# An antibody against a bacterial acyl carrier protein

The surface covered by this antibody combined short stretches of helix with neighboring loops, mixing charged side chains with prolines and other nonpolar residues. It belonged to an acyl carrier protein from a Gemmatimonadales bacterium, and the binder was an Fv, a pair of heavy and light variable domains. All structures and binding outcomes here were computed, and none was measured.

The target sequence: MGDESRISSRVRQLLAQVLDVPPDSIGPGFSADSTGGWTSLNHLMLVSQLESEFEVVFSNQEIGELTSFTAIIEALGRRLDAGT

The starting antibody: VH: EVQLQESGPSLVKPSQTLSLTCSVTGDSITSDDWSWIRKFPGNKLEYMGYIDFIGETYYHPSLKSRISITRDTSKNQHYLQLSSVTTEDTATYYCANNGGEYWGEGTLVTVSA VL: DIVLTQSPATLSVTPGDSVSLSCRASQSVKKWLHWYQQKSHESPRLLIKYATTLLSGIPSRFSGSGSGTDFTLSINSVETEDFGMYFCQQVASLPKTFGGGTKLEIK

Backbone model:
Amino acid sequence: MGDESRISSRVRQLLAQVLDVPPDSIGPGFSADSTGGWTSLNHLMLVSQLESEFEVVFSNQEIGELTSFTAIIEALGRRLDAGT
Amino acid sequence: EVQLQESGPSLVKPSQTLSLTCSVTGDSITSDDWSWIRKFPGNKLEYMGYIDFIGETYYHPSLKSRISITRDTSKNQHYLQLSSVTTEDTATYYCANNGGEYWGEGTLVTVSA
Amino acid sequence: DIVLTQSPATLSVTPGDSVSLSCRASQSVKKWLHWYQQKSHESPRLLIKYATTLLSGIPSRFSGSGSGTDFTLSINSVETEDFGMYFCQQVASLPKTFGGGTKLEIK
């Protein structure tokens, strides 16, 4: 009996861990442009951890678009709703 | 300027459901995360939970079986429901944005037979 | 839950004194700790975010320090408007938790 969709909380935890930022700071405007620690290396690490956590495989195009909290939630929501 | 105001009954009988409304003006509730906090007699503050900008919720584990936080984005309001109240739920209830920058005025809710 | 222990429970001072209020966490919260002031019949007012960041509009006589488990709110030269309750809040782990408060009162 877990939460039906805990996408935002699980993504927030991964972002906080990978980027070493307070979880409390990760809100609607959080993005690579608003955060200095979102480097190319941390981006690849983040994508790898998102794929592992949610058991998905992102396309090369998607990887380039996962640059904000909102974008990540939307991409995961589409995949999890579609059952993939 | 963002402003928050709590509304609802100030007196609730034991075993009933406490229901409060937080009205937000000056910004859209989809632009932030919103939380409920209560202050007991004796100055103890308790973080009850939040509803985030996409509508996902978190609840304090001790309240999880009795609490519901919901929202209506068209009215720019979010709501607290706490079921099966006892006198131990007597407190001043606040809504706030989750970062703590903006708080409502607070509303005292007394649970008494 | 992360327990925050504030000390002293009450601090009696004369305006002009400088004071330090302590907040100790039961486990590390890094710098993810806030300080609030609450005067009688008012809502909490956020003074300091993330241990050391003073919010806009808060007098510079307030400052915060510490990390990990030991945190301090300092008030340099207390003014009469500063009397009231002070709470720390950790925002590192859910549920967020508050300390029990320190009452700053006139001697």
């Amino acid at each position: 009996m877990g939460d039906e969709s805990r996408i935002s909380s699980r993504v927030r935890q991964l972002l906080a861990q990978v980027l070493d930022v307070p979880p409390d700071s990760i809100g609607p405007g959080f993005s690579a442009d608003s955060t200095g620690g979102w480097t190319s290396l941390n981006h690849l690490m983040l994508v790898s951890q998102l794929e592992s956590e949610f058991e998905v495989v992102f396309s090369n195009q998607e990887i380039g678009e996962l640059t904000s909290f909102t974008a990540i939630i939307e991409a995961l929501g589409r995949r999890l709703d579609a059952g993939t | 300027e963002v402003q928050l105001q709590e509304s609802g009954p100030s007196l609730v009988k034991p075993s009933q459901t406490l229901s409060l409304t937080c009205s937000v003006t000056g910004d859209s509730i989809t632009s932030d995360d919103w939380s409920w906090i209560r202050k007991f007699p004796g100055n103890k503050l308790e973080y009850m939970g939040y509803i985030d900008f996409i509508g996902e919720t978190y609840y304090h584990p001790s309240l999880k079986s009795r609490i519901s936080i919901t929202r209506d984005t068209s009215k720019n309001q979010h709501y607290l429901q706490l079921s099966s109240v006892t006198t131990e739920d007597t407190a001043t209830y606040y809504c706030a944005n989750n970062g703590g920058e903006y708080w409502g005025e607070g509303t005292l809710v007394t649970v008494s037979a | 839950d992360i327990v925050l222990t504030q000390s002293p429970a009450t601090l009696s001072v004369t305006p002009g004194d400088s004071v330090s209020l302590s907040c100790r966490a039961s486990q590390s919260v890094k710098k993810w700790l806030h300080w609030y002031q609450q005067k009688s019949h008012e809502s909490p007012r956020l003074l300091i975010k993330y241990a050391t960041t003073l919010l806009s509009g808060i007098p510079s006589r307030f400052s915060g320090s510490g990390s990990g488990t030991d945190f301090t709110l300092s008030i340099n030269s207390v003014e009469t408007e500063d009397f009231g309750m002070y709470f720390c809040q950790q925002v590192a782990s859910l549920p967020k938790t508050f300390g029990g408060g320190t009452k700053l009162e006139i001697k």

Numbering runs sequentially along each chain, with no antibody scheme. Antibody residues are marked heavy or light, and the rest belong to the target. Each design was compared with the working design, the best so far, beginning with the starting antibody.

## 1. Heavy 33 and light 32

Heavy Asp33→Ala in CDR-H1 came with light Trp32→Leu in CDR-L1, and predicted binding was far weaker. The aspartate had formed a salt bridge with the target's Arg12, while the tryptophan had rested against Val21 and Pro22. The variant could not be placed reliably on the target. Losing a charge and a broad ring could each have contributed.

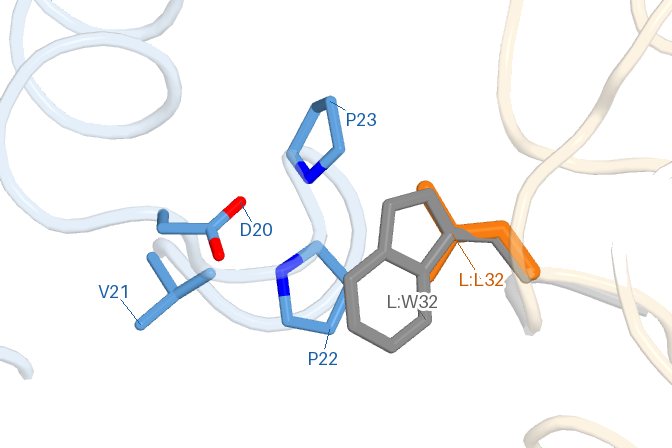
Light Trp32→Leu is overlaid on the earlier pose near target residues Asp20 to Pro23, with the old side chain gray, the new one orange and the target's residues blue. In every panel, a dashed line is a polar contact in that particular model; some don't hold up in repeat predictions, and the text doesn't count them.

## 2. Heavy 52 and 56

Two CDR-H2 mutations, heavy Asp52→Arg and Glu56→Tyr, were computed to be strongly unfavorable. Heavy Asp52 had paired with Arg12 and hydrogen-bonded to Ser8. Heavy Glu56 had bonded to Ser8 and the backbone of Ile7 and Ser8. No dependable pose emerged, plausibly because arginine would repel Arg12 and tyrosine cannot reproduce a carboxylate's hydrogen bonds.

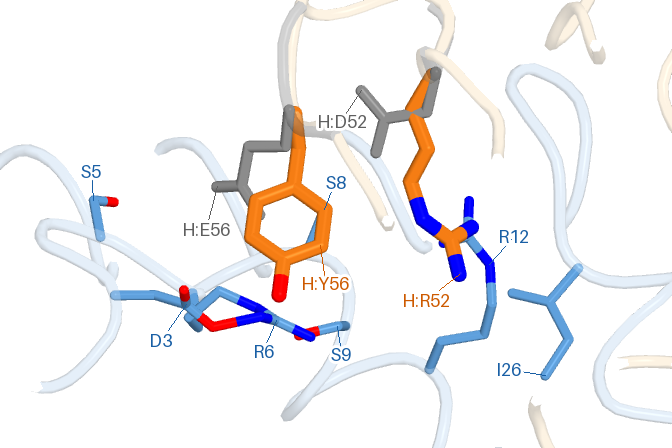
Heavy Asp52→Arg and Glu56→Tyr are overlaid on the earlier pose near the target's Arg6, Ser8 and Arg12.

## 3. Heavy 98 and 99, light 52

With heavy Asn98→Glu and Gly99→Lys in CDR-H3, plus light Thr52→Ser in CDR-L2, predicted binding was stronger. The lysine reached the target's Ser25, where glycine had made no lasting contact, and the backbone of heavy Thr57 gained a hydrogen bond to Arg6. Heavy position 98 still only grazed Asp24, and light position 52 stayed clear of the target. The lysine's reach may have helped, though it was not tested alone. All three mutations entered the working design.

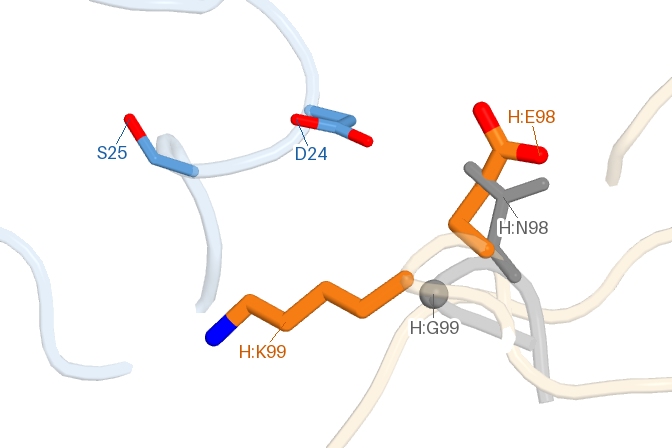
Heavy Asn98→Glu and Gly99→Lys are shown with the target's Asp24 and Ser25.

## 4. Heavy 50 and 52, light 50

Heavy Tyr50→Arg and Asp52→Ser in CDR-H2, together with light Tyr50→Glu in CDR-L2, left predicted binding much weaker. Heavy Tyr50 had hydrogen-bonded to Arg12; its replacement set one positive charge beside another. The serine lost the aspartate's bonds to Ser8 and Arg12, and the light glutamate kept Pro22 but lost the hydrogen bond to Asp24. Heavy Glu56 and Thr57 also gave up bonds to Ile7 and Arg6. Mismatched charge was a likely contributor.

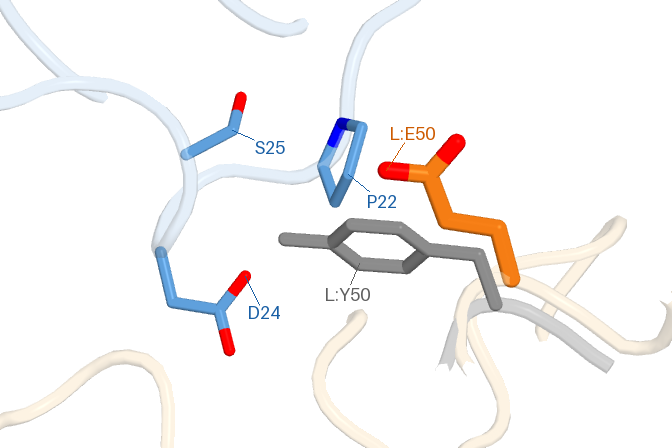
Light Tyr50→Glu is shown with the target's Pro22, Asp24 and Ser25.

## 5. Heavy 33 and 52

The pair heavy Asp33→Lys and Asp52→Phe was computed to be highly unfavorable. Both aspartates had formed salt bridges with Arg12, and without them the model found no convincing arrangement. A positive side chain and a nonpolar ring presumably made poor partners for that arginine.

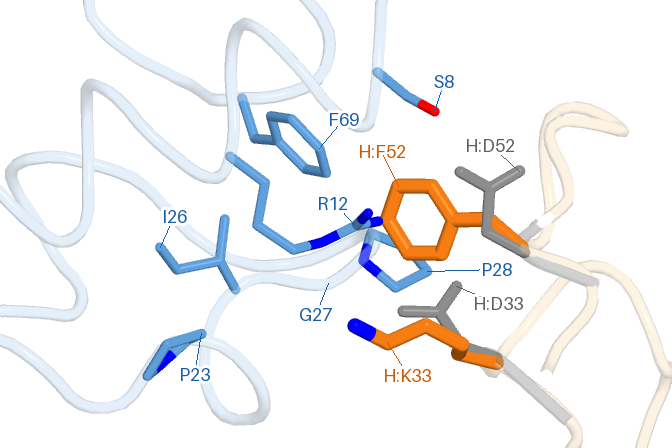
Heavy Asp33→Lys and Asp52→Phe are overlaid on the earlier pose near the target's Ser8, Arg12 and Pro28.

## 6. Heavy 54 and 99, light 32

For heavy Ile54→Phe in CDR-H2, heavy Lys99→Pro and light Trp32→Phe, predicted binding was far weaker. The original residues had touched Ser8 and Ile73, Ser25, and Val21 and Pro22, respectively. The variant's placement was too uncertain to assign new contacts. Added bulk, a constrained CDR-H3 backbone and a smaller aromatic ring were all possible causes.

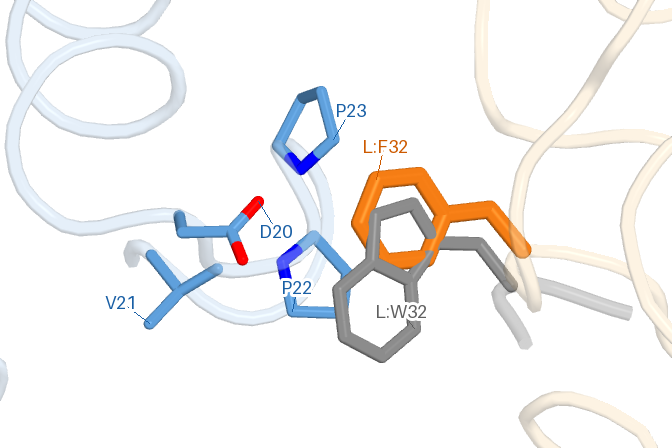
Light Trp32→Phe is shown with target residues Asp20 to Pro23.

## 7. Heavy 54 and 58

Heavy Ile54→Phe returned alongside heavy Tyr58→Arg, also in CDR-H2, and the combination was computed to be very unfavorable. The phenylalanine kept Ile73 but traded Ser8 for Thr70. Where tyrosine had only brushed Arg6, the new arginine pressed against Arg6 and Ser9, and heavy Thr57 lost its bond to Arg6. Repulsion between the arginines may have outweighed the added contact.

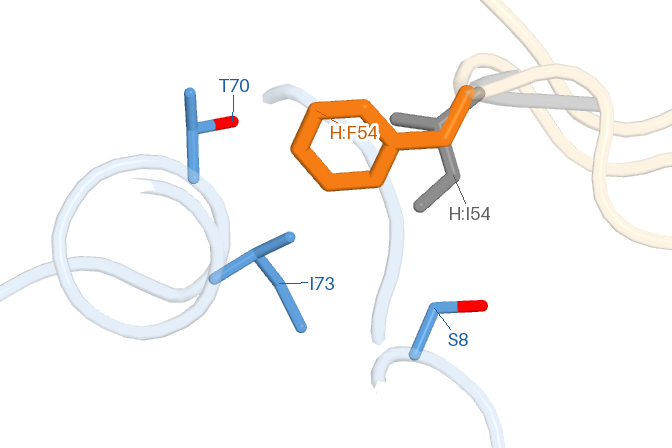
Heavy Ile54→Phe is shown with the target's Ser8, Thr70 and Ile73.

## 8. Heavy 32, 33 and 98

Heavy Asp32→Asn and Asp33→Ser in CDR-H1, with heavy Glu98→His, made predicted binding much weaker. Heavy position 32 remained marginal to Pro28, and the histidine gained contact with Asp24. The serine, however, scarcely reached Arg12, and the unchanged heavy Asp52 lost its salt bridge too. This suggested that the two aspartates held Arg12 cooperatively.

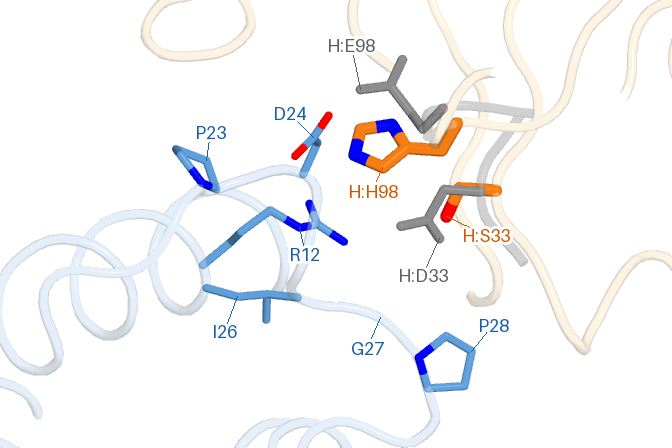
Heavy Asp33→Ser and Glu98→His are shown with the target's Arg12, Asp24 and Pro28.

## 9. Light 31 and 55

Light Lys31→Ser in CDR-L1 and Leu55→Glu in CDR-L2 were together computed to be favorable. Neither position held a stable contact with the target before or after, so contacts did not explain the gain. Both mutations were carried into the working design.

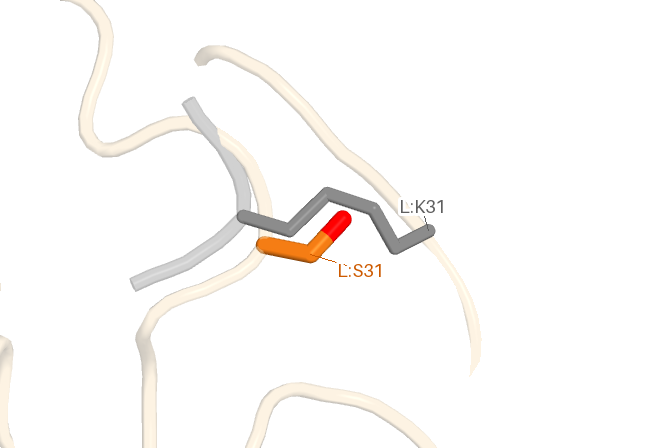
Light Lys31→Ser is shown, with no target residue close enough to draw.

## 10. Heavy 54 and 59

After heavy Ile54→Val and Tyr59→Val in CDR-H2, predicted binding was stronger. The shorter side chain at heavy position 54 loosened its contact with Ser8, and heavy position 59 stayed off the target. Heavy Phe53 lost contact with Thr70, as did heavy Glu56 with Ile7. These losses did not account for the improvement, although a preference for a small residue at heavy position 54 would fit both phenylalanine designs. The working design took both valines.

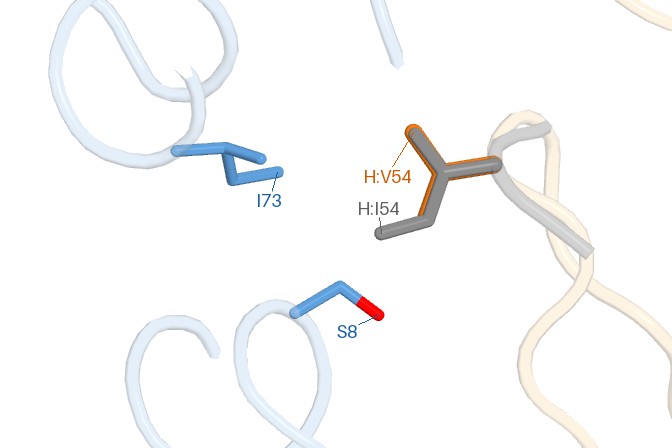
Heavy Ile54→Val is shown with the target's Ser8 and Ile73.

## 11. Heavy 53, light 30 and 50

Combining heavy Phe53→Tyr in CDR-H2 with light Lys30→Val in CDR-L1 and light Tyr50→His was computed to be strongly unfavorable. The new tyrosine kept Pro28 and Phe69 and gained Gly27 and a hydrogen bond to Thr70, but left Ile73. Valine abolished the lysine's salt bridge with Asp20. Histidine retained Pro22 and the hydrogen bond to Asp24, though it no longer lay against that aspartate.

Elsewhere, light Trp32 lost contact with Asp20, light Lys96 loosened against Asp24, and heavy Glu56 lost its bond to the Ser9 backbone. The new hydrogen bond apparently could not offset so much disruption.

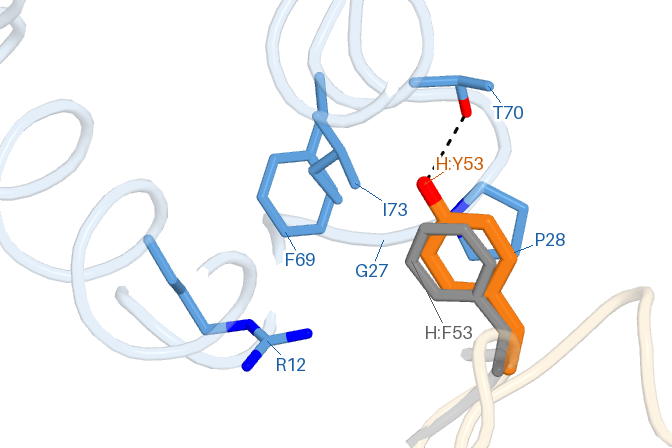
Heavy Phe53→Tyr is shown with the target's Pro28, Phe69, Thr70 and Ile73.

## 12. Heavy 50 and light 50

Predicted binding became far weaker with heavy Tyr50→Leu and light Tyr50→Phe. The leucine lost the hydrogen bond to Arg12. The phenylalanine still lay on Pro22 but no longer engaged Asp24, and a new contact between heavy Glu56 and Ile7 did not compensate. Both mutations removed a hydroxyl, suggesting that at least one of these tyrosines supplied more than nonpolar surface.

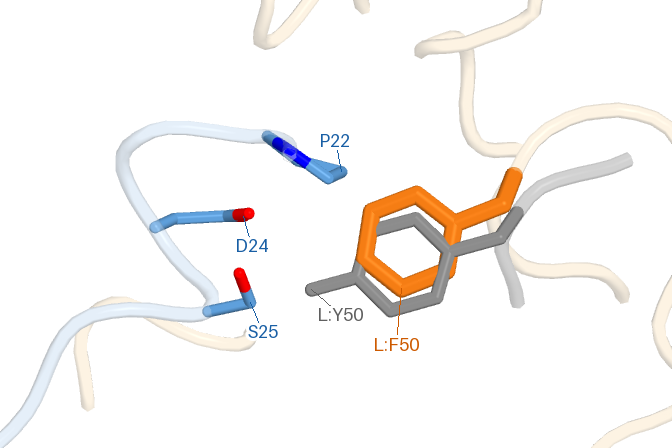
Light Tyr50→Phe is shown with the target's Pro22, Asp24 and Ser25.

## 13. Heavy 31 and 101

Heavy Ser31→Gly in CDR-H1 and Glu101→Asp in CDR-H3 left predicted binding essentially unchanged. Serine and glycine alike only skimmed Pro28, and neither acidic residue engaged the target. Both positions seemed peripheral, and the mutations were not kept.

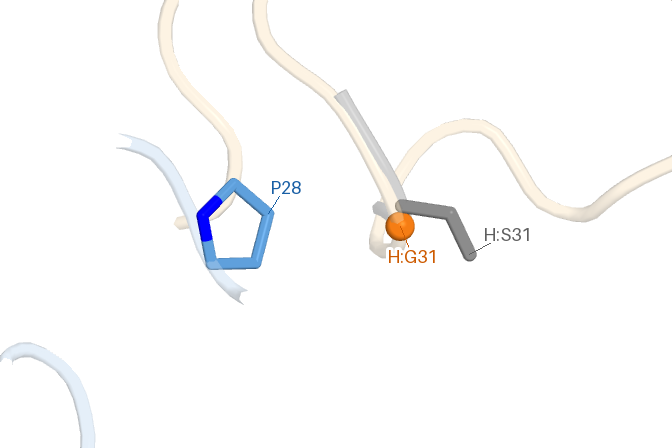
Heavy Ser31→Gly is shown with the target's Pro28.

## 14. Heavy 31 and 101, light 93

Heavy Ser31→Gly and Glu101→Asp, now joined by light Ser93→Glu in CDR-L3, were computed to be about neutral. The heavy positions behaved as before, and light position 93 made no consistent contact as either residue. The extra charge apparently found no partner, and the working design stood.

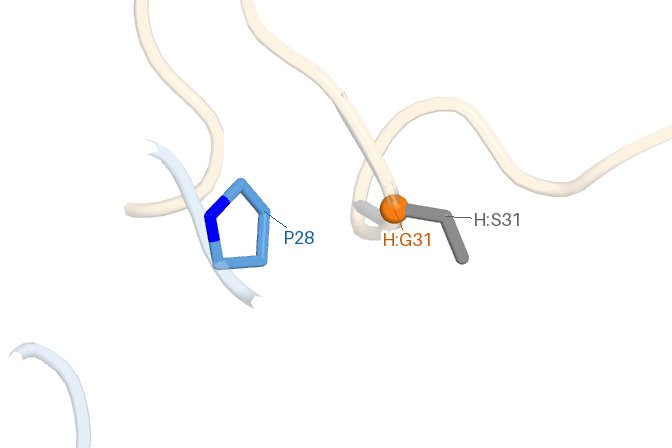
Heavy Ser31→Gly is again shown with the target's Pro28.

## 15. Heavy 53 and light 50

With heavy Phe53→Tyr and light Tyr50→Pro, predicted binding was weaker. The tyrosine kept Pro28 and Phe69 but exchanged Ile73 for Thr70, this time without a hydrogen bond. Proline retained Pro22 and lost Asp24, which heavy Glu98 now touched more closely. Either mutation could have caused the decline, and neither was kept.

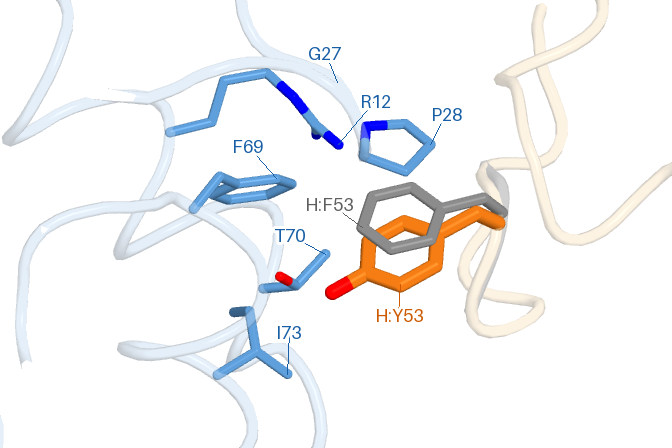
Heavy Phe53→Tyr is shown with the target's Pro28, Phe69, Thr70 and Ile73.

## What the predictions favored

The best overall was design 10, with a confidently modelled interface and far stronger predicted binding than the start. It carried heavy Ile54→Val, Tyr59→Val, Asn98→Glu and Gly99→Lys, and light Lys31→Ser, Thr52→Ser and Leu55→Glu.

Its sequence: VH: EVQLQESGPSLVKPSQTLSLTCSVTGDSITSDDWSWIRKFPGNKLEYMGYIDFVGETYVHPSLKSRISITRDTSKNQHYLQLSSVTTEDTATYYCANEKGEYWGEGTLVTVSA VL: DIVLTQSPATLSVTPGDSVSLSCRASQSVKSWLHWYQQKSHESPRLLIKYASTLESGIPSRFSGSGSGTDFTLSINSVETEDFGMYFCQQVASLPKTFGGGTKLEIK

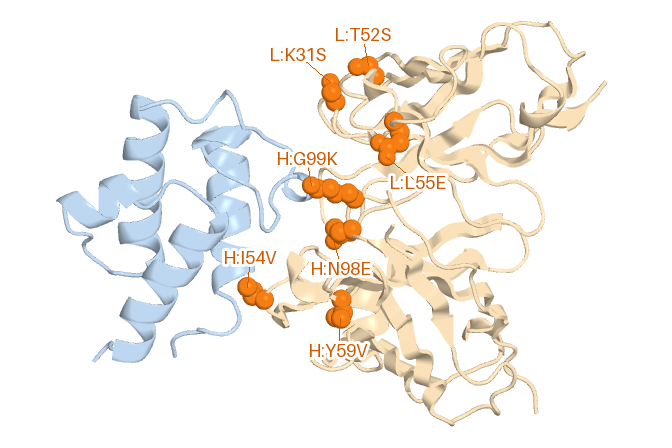
The final complex shows the target in pale blue and the antibody in pale orange, with side chains that differ from the start as orange spheres.

Because mutations always came in groups, each positional preference remained an inference. Around the target's Arg12, the predictions favored acidic heavy Asp33 and Asp52, supported by the hydroxyl of heavy Tyr50. The helix from Ile7 to Ser9 suited the carboxylate of heavy Glu56. Pro28, Phe69 and Ile73 suited the nonpolar ring of heavy Phe53, with a small residue beside it at heavy position 54.

The stretch from Asp20 to Ser25 favored lysines and aromatic rings. Light Lys30 paired with Asp20, light Lys96 paired with Asp24, and heavy Lys99 reached Ser25. Light Trp32 covered Asp20 through Pro23, light Val91 lay against Asp24, and light Tyr50 both covered Pro22 and hydrogen-bonded to Asp24.

The predictions favored preserving this core and varying its edges. They argued against placing positive charge beside Arg6 or Arg12, removing the acids around Arg12, enlarging heavy position 54, or shrinking the aromatic side chains over Pro22.